The starting design was a nanobody modelled against a STAS/SEC14 domain-containing protein from Flammeovirga. Nothing here was measured: every structure and every effect on binding is a prediction.

Target sequence: MNKIYTCNAAVIDVTDFPIVTMTCLSENPTHQDIIEFKALKEKVFDKFDTPFVVIDDSSNIKWISSSARAEYGRLLNEHDKRYQNLLRAYFIVAPNKLMKVILNTMNKIFKREIRQYVYDDIDMARSFAELDSEVIKSISNVS

Starting nanobody: DVQLVESGGGLVQPGGSLRLSCAASESISRFNFMAWYRQGPGEQRELVAVILSNGRTAYADSVKGRFTISRDNAKNMVYLLMSNLRPEDTAVYYCNRDSRGPWGQGTQVTVSS

Co-folded model of the target and the binder:
Amino acid sequence: MNKIYTCNAAVIDVTDFPIVTMTCLSENPTHQDIIEFKALKEKVFDKFDTPFVVIDDSSNIKWISSSARAEYGRLLNEHDKRYQNLLRAYFIVAPNKLMKVILNTMNKIFKREIRQYVYDDIDMARSFAELDSEVIKSISNVS
Amino acid sequence: DVQLVESGGGLVQPGGSLRLSCAASESISRFNFMAWYRQGPGEQRELVAVILSNGRTAYADSVKGRFTISRDNAKNMVYLLMSNLRPEDTAVYYCNRDSRGPWGQGTQVTVSS
């Protein structure tokens, strides 16, 4: 079975489900990159039927244009509603100030239906995602 | 500021093999991924293969089963082993850690009968 999916600017790795890791491959994702990423994310995430968590590694990003930010905001708003019943939280790696400002601005603009936690490094994000995933596995196995 | 130099391209017949090399000026172990891209005549640049820092790999559908990305952190090298080459694989191949560049000179692969 294919466990790692890619488009031009992103990788989605489901090998460690219920921990799903997304990696941005661009320092400056374009509007078109966001459109392609949205399609890939939907292709992968729509197949899930049990609770999961996401590590979102945005550490490669140095800048996002206003049009790409707008598209990403639309993606987040749509996907929060689409996945809120199964996606428990995003664990976001955003070590640079720009990404933290962008995320804070988006959180002021629209209500986030899915919890987000922001970290400076992948190891912290992974540690907390692993803790949350153990709760998921414990609940799933009891049923 | 990392410099990446691609090499190993050439002219091959359909069904042939090549190994591309990418030499990095800095330690590649500090990047969360390395990747190969290609651009054919009149085409947009596309992702071919990616290797993540944990060693996991992913490939474009057009090359799955034929290409293998690997790396040697001690030598600061990334490789692309290409097998069963087809005319459609004709392109300039680039390695990078950013899907938007900057791009080096790349290495030309030409597959012709």

Residues are numbered sequentially along each chain, not by an antibody scheme.

The nanobody lay across several target strands and their adjoining loops. In CDR1, N32 hydrogen-bonded to target D57 and F33 rested on target L25. In CDR2, V50 met target V11, A58 met target I4 and T6, and R56 lay against target I4 and T15 while forming salt bridges with D13 and D16. Framework L47 touched target T6 and N8. CDR3 residues R97, D98, S99 and R100 followed the target loop from L25 to T30, with R97 also reaching target N60. Substitutions below are always in the nanobody, and each mutant was made from, and compared with, the best design so far.

The mutant combining N32I and S99I was predicted to be strongly deleterious. N32 had hydrogen-bonded to target D57, and S99 had paired backbone to backbone with target L25. Isoleucine has no polar side-chain group, and its branch near the backbone might crowd such a pairing. The mutant could not be placed reliably, however, and neither substitution can be singled out.

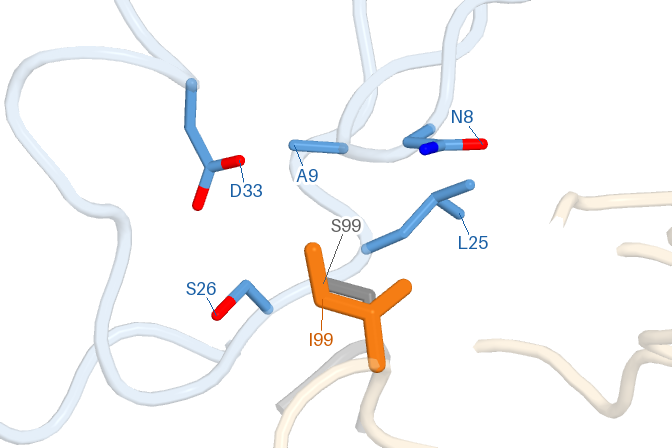
S99I near target N8, L25, S26 and D33, with the old side chain in gray, the new one in orange and target residues in blue. Here and below, any dashes link polar atoms that lie close in one sampled model; some don't hold up in repeat predictions, and the text doesn't count them.

R97E with R100K gave a much poorer predicted binder, with no dependable position on the target. R97 had made a salt bridge with target E27 and hydrogen bonds to N60, so glutamate probably turned an attraction into a repulsion. Lysine kept the charge of R100 but lacked the flat guanidinium tip of the arginine, which had lain against target N28 and T30.

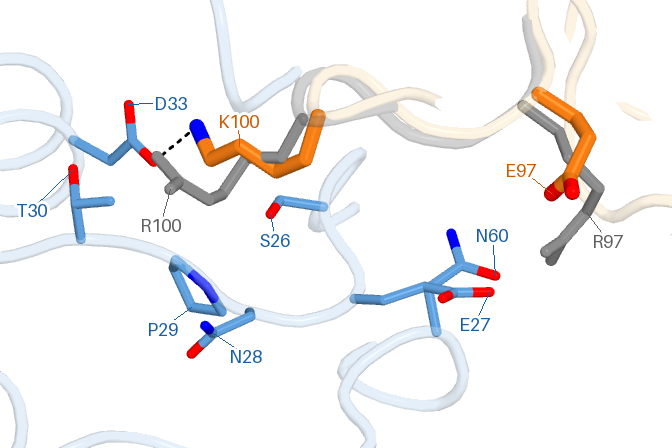
R97E and R100K beside target E27, N28, T30, D33 and N60.

Pairing N54I with R97T was computed to be highly unfavorable. N54, in CDR2, had only grazed target D13, whereas R97 had linked target E27 and N60. Threonine is short and uncharged, which makes it the likelier cause, though the paired changes and uncertain binding geometry left that unproven.

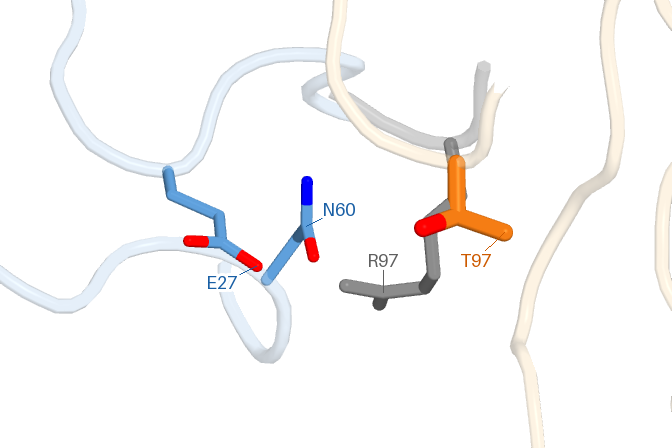
R97T with target E27 and N60.

N32Q plus R100L was predicted to destabilize the complex severely, and no convincing arrangement emerged. Glutamine kept the amide that had bonded to target D57 but set it one carbon farther out. Leucine removed the charge and side-chain hydrogen bonding of R100, perhaps a poor exchange beside the polar target residues N28 and T30.

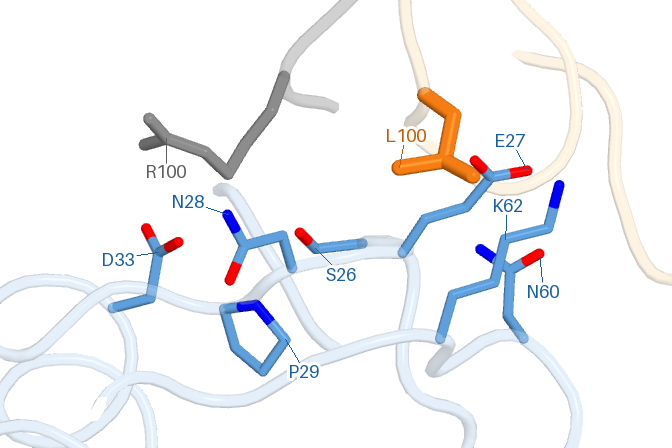
R100L near target E27, N28 and D33, with the mutant overlaid on the earlier design's pose.

The N32D and R97T mutant was a poorer predicted binder. Aspartate put a negative charge where N32 had bonded to the acidic target D57, and threonine again gave up the arginine's salt bridge to target E27. Either could have hurt, but the modelled placement was too uncertain to say how.

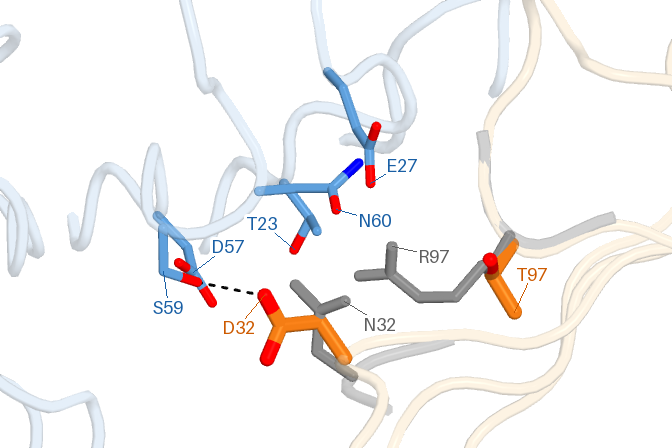
N32D and R97T with target T23, E27, D57 and N60.

N32L together with T57I was predicted to be neutral. L32 traded the hydrogen bond to target D57 for packing against target T23, while I57 in CDR2 only brushed target I4, as the threonine had. Elsewhere, V50 lost its contact with target V11, and R97 its hydrogen bonds to target N60. The bond from N32 thus appeared dispensable, but the starting design remained the best so far.

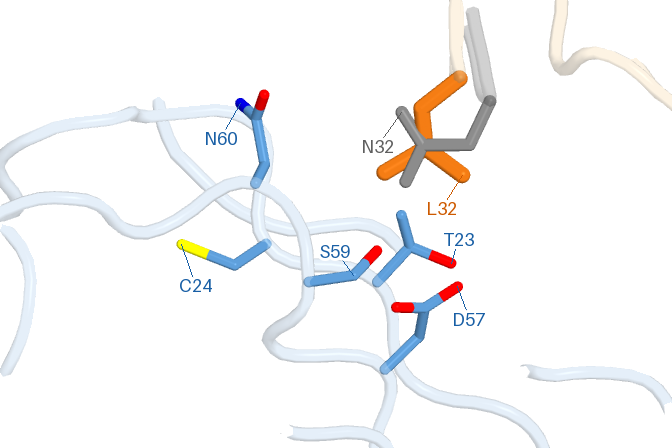
N32L among target T23, D57, S59 and N60.

Combining F33L and L52I was computed to be very unfavorable. The ring of F33 had covered target L25, and L52 in CDR2 had sat at the fringe of target V11 and D13. Both substitutions kept a hydrophobic side chain, so shape may have mattered, but without a trustworthy model of the complex this remained an inference.

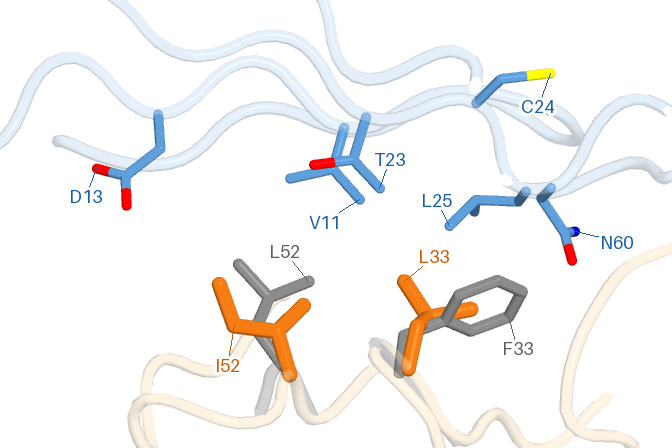
F33L and L52I near target V11, D13 and L25, with the mutant superimposed on the earlier design's pose.

T57I with D98N was predicted to be beneficial. D98 had packed against target E27 and bonded to its backbone, at the price of holding like charges close together. N98 kept those contacts, removed the repulsion and added a hydrogen bond to the E27 side chain. Nearby, S99 gained packing on target L25, while R100 lost its bond to the target N28 backbone. I57 again hardly reached target I4, so D98N is the more plausible source of the gain, although it was not tried alone. Both were carried forward in the new best design so far.

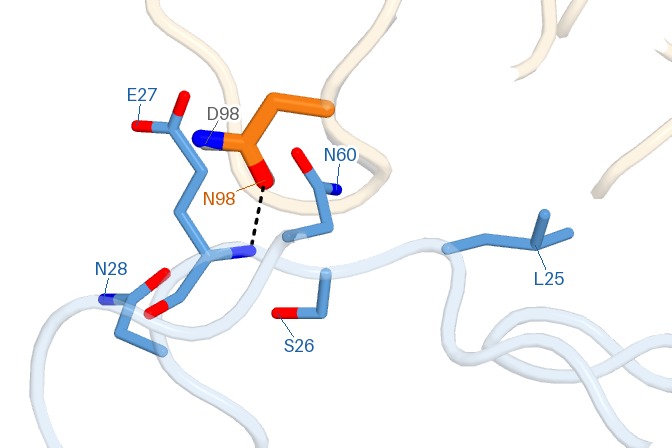
D98N beside target L25, S26, E27, N28 and N60.

On that background, R97N was predicted to destabilize the complex. The arginine had engaged target E27 and N60, despite lying near the positive target K62; the shorter, neutral asparagine held no lasting contact. S99 also lost its packing on target L25, and a new hydrogen bond from the framework R45 backbone to target N8 apparently did not compensate. This single substitution showed the value of R97 directly, and fitted the earlier mutants that replaced it.

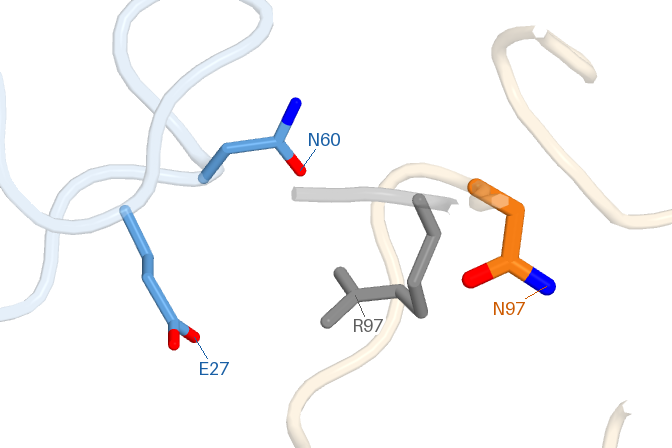
R97N with target E27 and N60.

V50W plus R56N made a far poorer predicted binder, with no well-defined docking position. Tryptophan may have been too bulky where valine had fitted against target V11. Asparagine, meanwhile, could not reproduce the salt bridges from R56 to target D13 and D16, and offered less surface for target I4 and T15. Their separate costs are unknown.

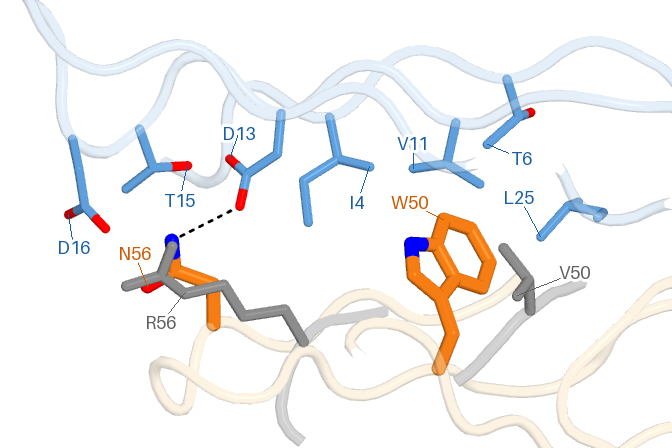
V50W and R56N facing target I4, V11, D13, T15 and D16.

A58S with Y59W was computed to be favorable. In the best design so far, A58 had touched only target I4; serine, still small, reached T6 as well. Its neighbor W59 just skimmed target T6, like the tyrosine before it. Such a modest change in contacts does not fully explain the gain or assign it to either residue. This mutant became the best design so far.

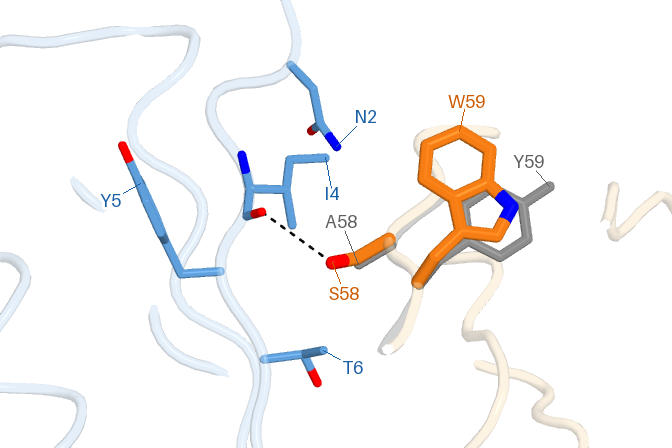
A58S and Y59W alongside target N2, I4, Y5 and T6.

F33I and I57V together were predicted to be markedly deleterious, leaving the nanobody's placement in doubt. I57 had only a marginal contact with target I4, so suspicion falls more on F33. As with leucine earlier, an aliphatic side chain may have been a poor stand-in for the ring on target L25, though both replacements came with a second substitution.

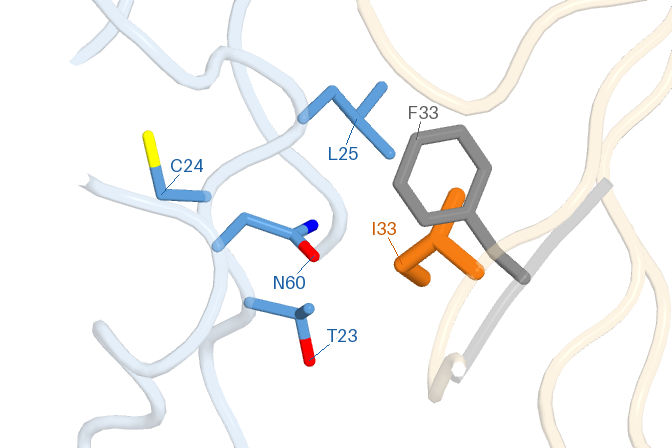
F33I near target T23, C24, L25 and N60.

S99N was predicted to stabilize the complex. Serine had packed on target L25 and bonded to its backbone through both main chain and side chain. Asparagine kept the main-chain pairing and the packing, while its longer side chain hydrogen-bonded instead to target S26, D33 and the N8 backbone, and also lay against S26. An amide both donates and accepts hydrogen bonds, which probably suited this polar niche; the isoleucine tried earlier could do neither. S99N joined the best design so far.

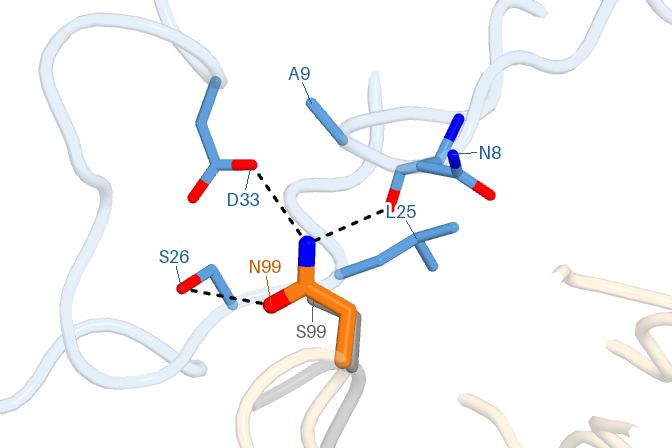
S99N among target N8, A9, L25, S26 and D33.

N32R was computed to be neither favorable nor unfavorable. Arginine replaced the hydrogen bond to target D57 with a salt bridge and packed against D57 and I122. The cost of desolvating and ordering a long, charged side chain may have offset those contacts. N32 was retained.

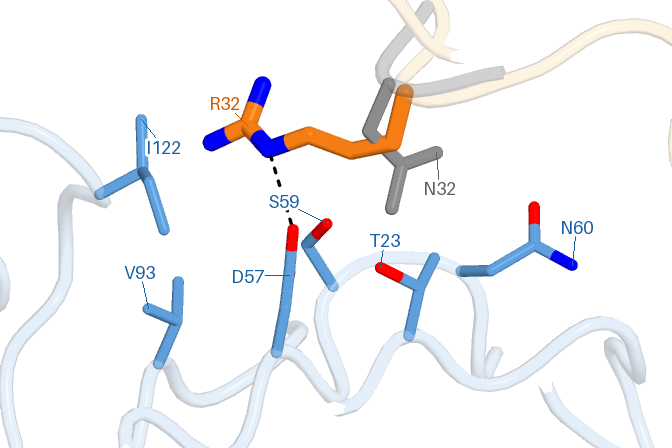
R32 from the N32R substitution, with target T23, D57, N60 and I122.

R100F was predicted to be strongly deleterious. In the best design so far, R100 had packed on and hydrogen-bonded to target T30 and formed a salt bridge with target D33. Phenylalanine offered bulk without either polar interaction, and the mutant found no reliable fit. Here R100 changed alone, suggesting that its loss had also hurt the earlier pairs.

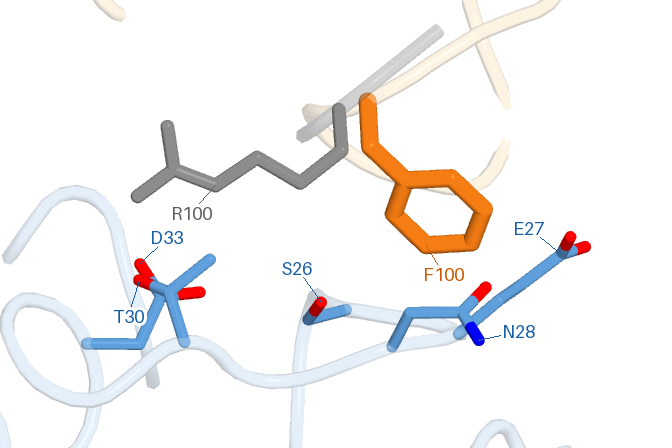
R100F near target N28, T30 and D33, with the mutant overlaid on the earlier design's pose.

S58R with R100L yielded a much poorer predicted binder, whose position could not be settled. Arginine may have crowded the spot where serine had nestled against target I4 and T6. Leucine, like phenylalanine, could not supply the polar contacts to target T30 and D33. That loss might suffice to explain the result, so the effect of S58R is unclear.

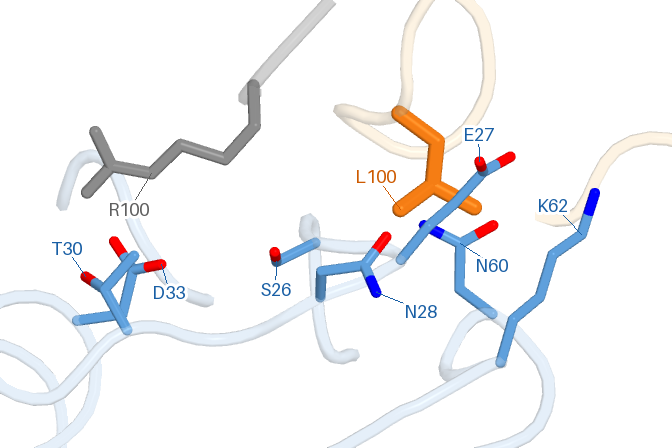
R100L near target E27, T30 and D33, with the mutant superimposed on the earlier design's pose.

The best design overall carried T57I, A58S, Y59W, D98N and S99N. It was a far better predicted binder than the start, although its modelled interface was only moderately certain.

Final nanobody: DVQLVESGGGLVQPGGSLRLSCAASESISRFNFMAWYRQGPGEQRELVAVILSNGRISWADSVKGRFTISRDNAKNMVYLLMSNLRPEDTAVYYCNRNNRGPWGQGTQVTVSS

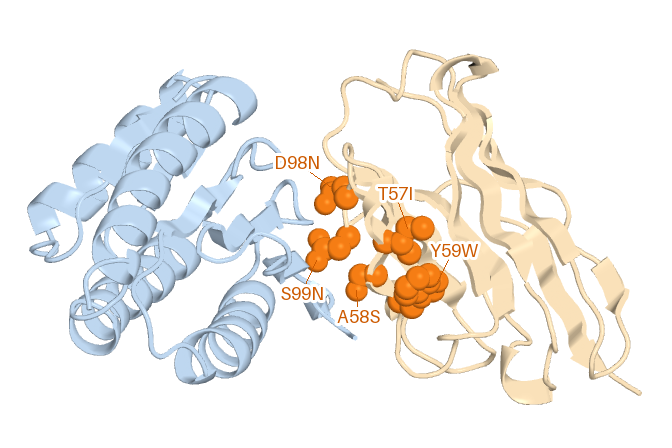
The whole final complex, with the target in pale blue, the nanobody in pale orange and side chains that differ from the start as orange spheres.

Against this target, the predictions favor a polar CDR3 matched to the region from target L25 to D33. They favor arginine at nanobody position 97 for target E27 and N60, a neutral amide at 98 beside E27, asparagine at 99 for target N8, S26 and D33, and arginine at 100 for target T30 and D33. The evidence is clearest at 97, 99 and 100, where single substitutions were tried.

More tentatively, they favor keeping the nanobody's F33 ring on target L25, a compact V50 on target V11, R56 against the acidic target D13 and D16, and a small residue at 58 by target I4 and T6. Nanobody position 32 looked more tolerant, accepting leucine or arginine without a predicted gain. They argue against acidic side chains beside target E27, shortening R97, and replacing R100 with a hydrophobic residue.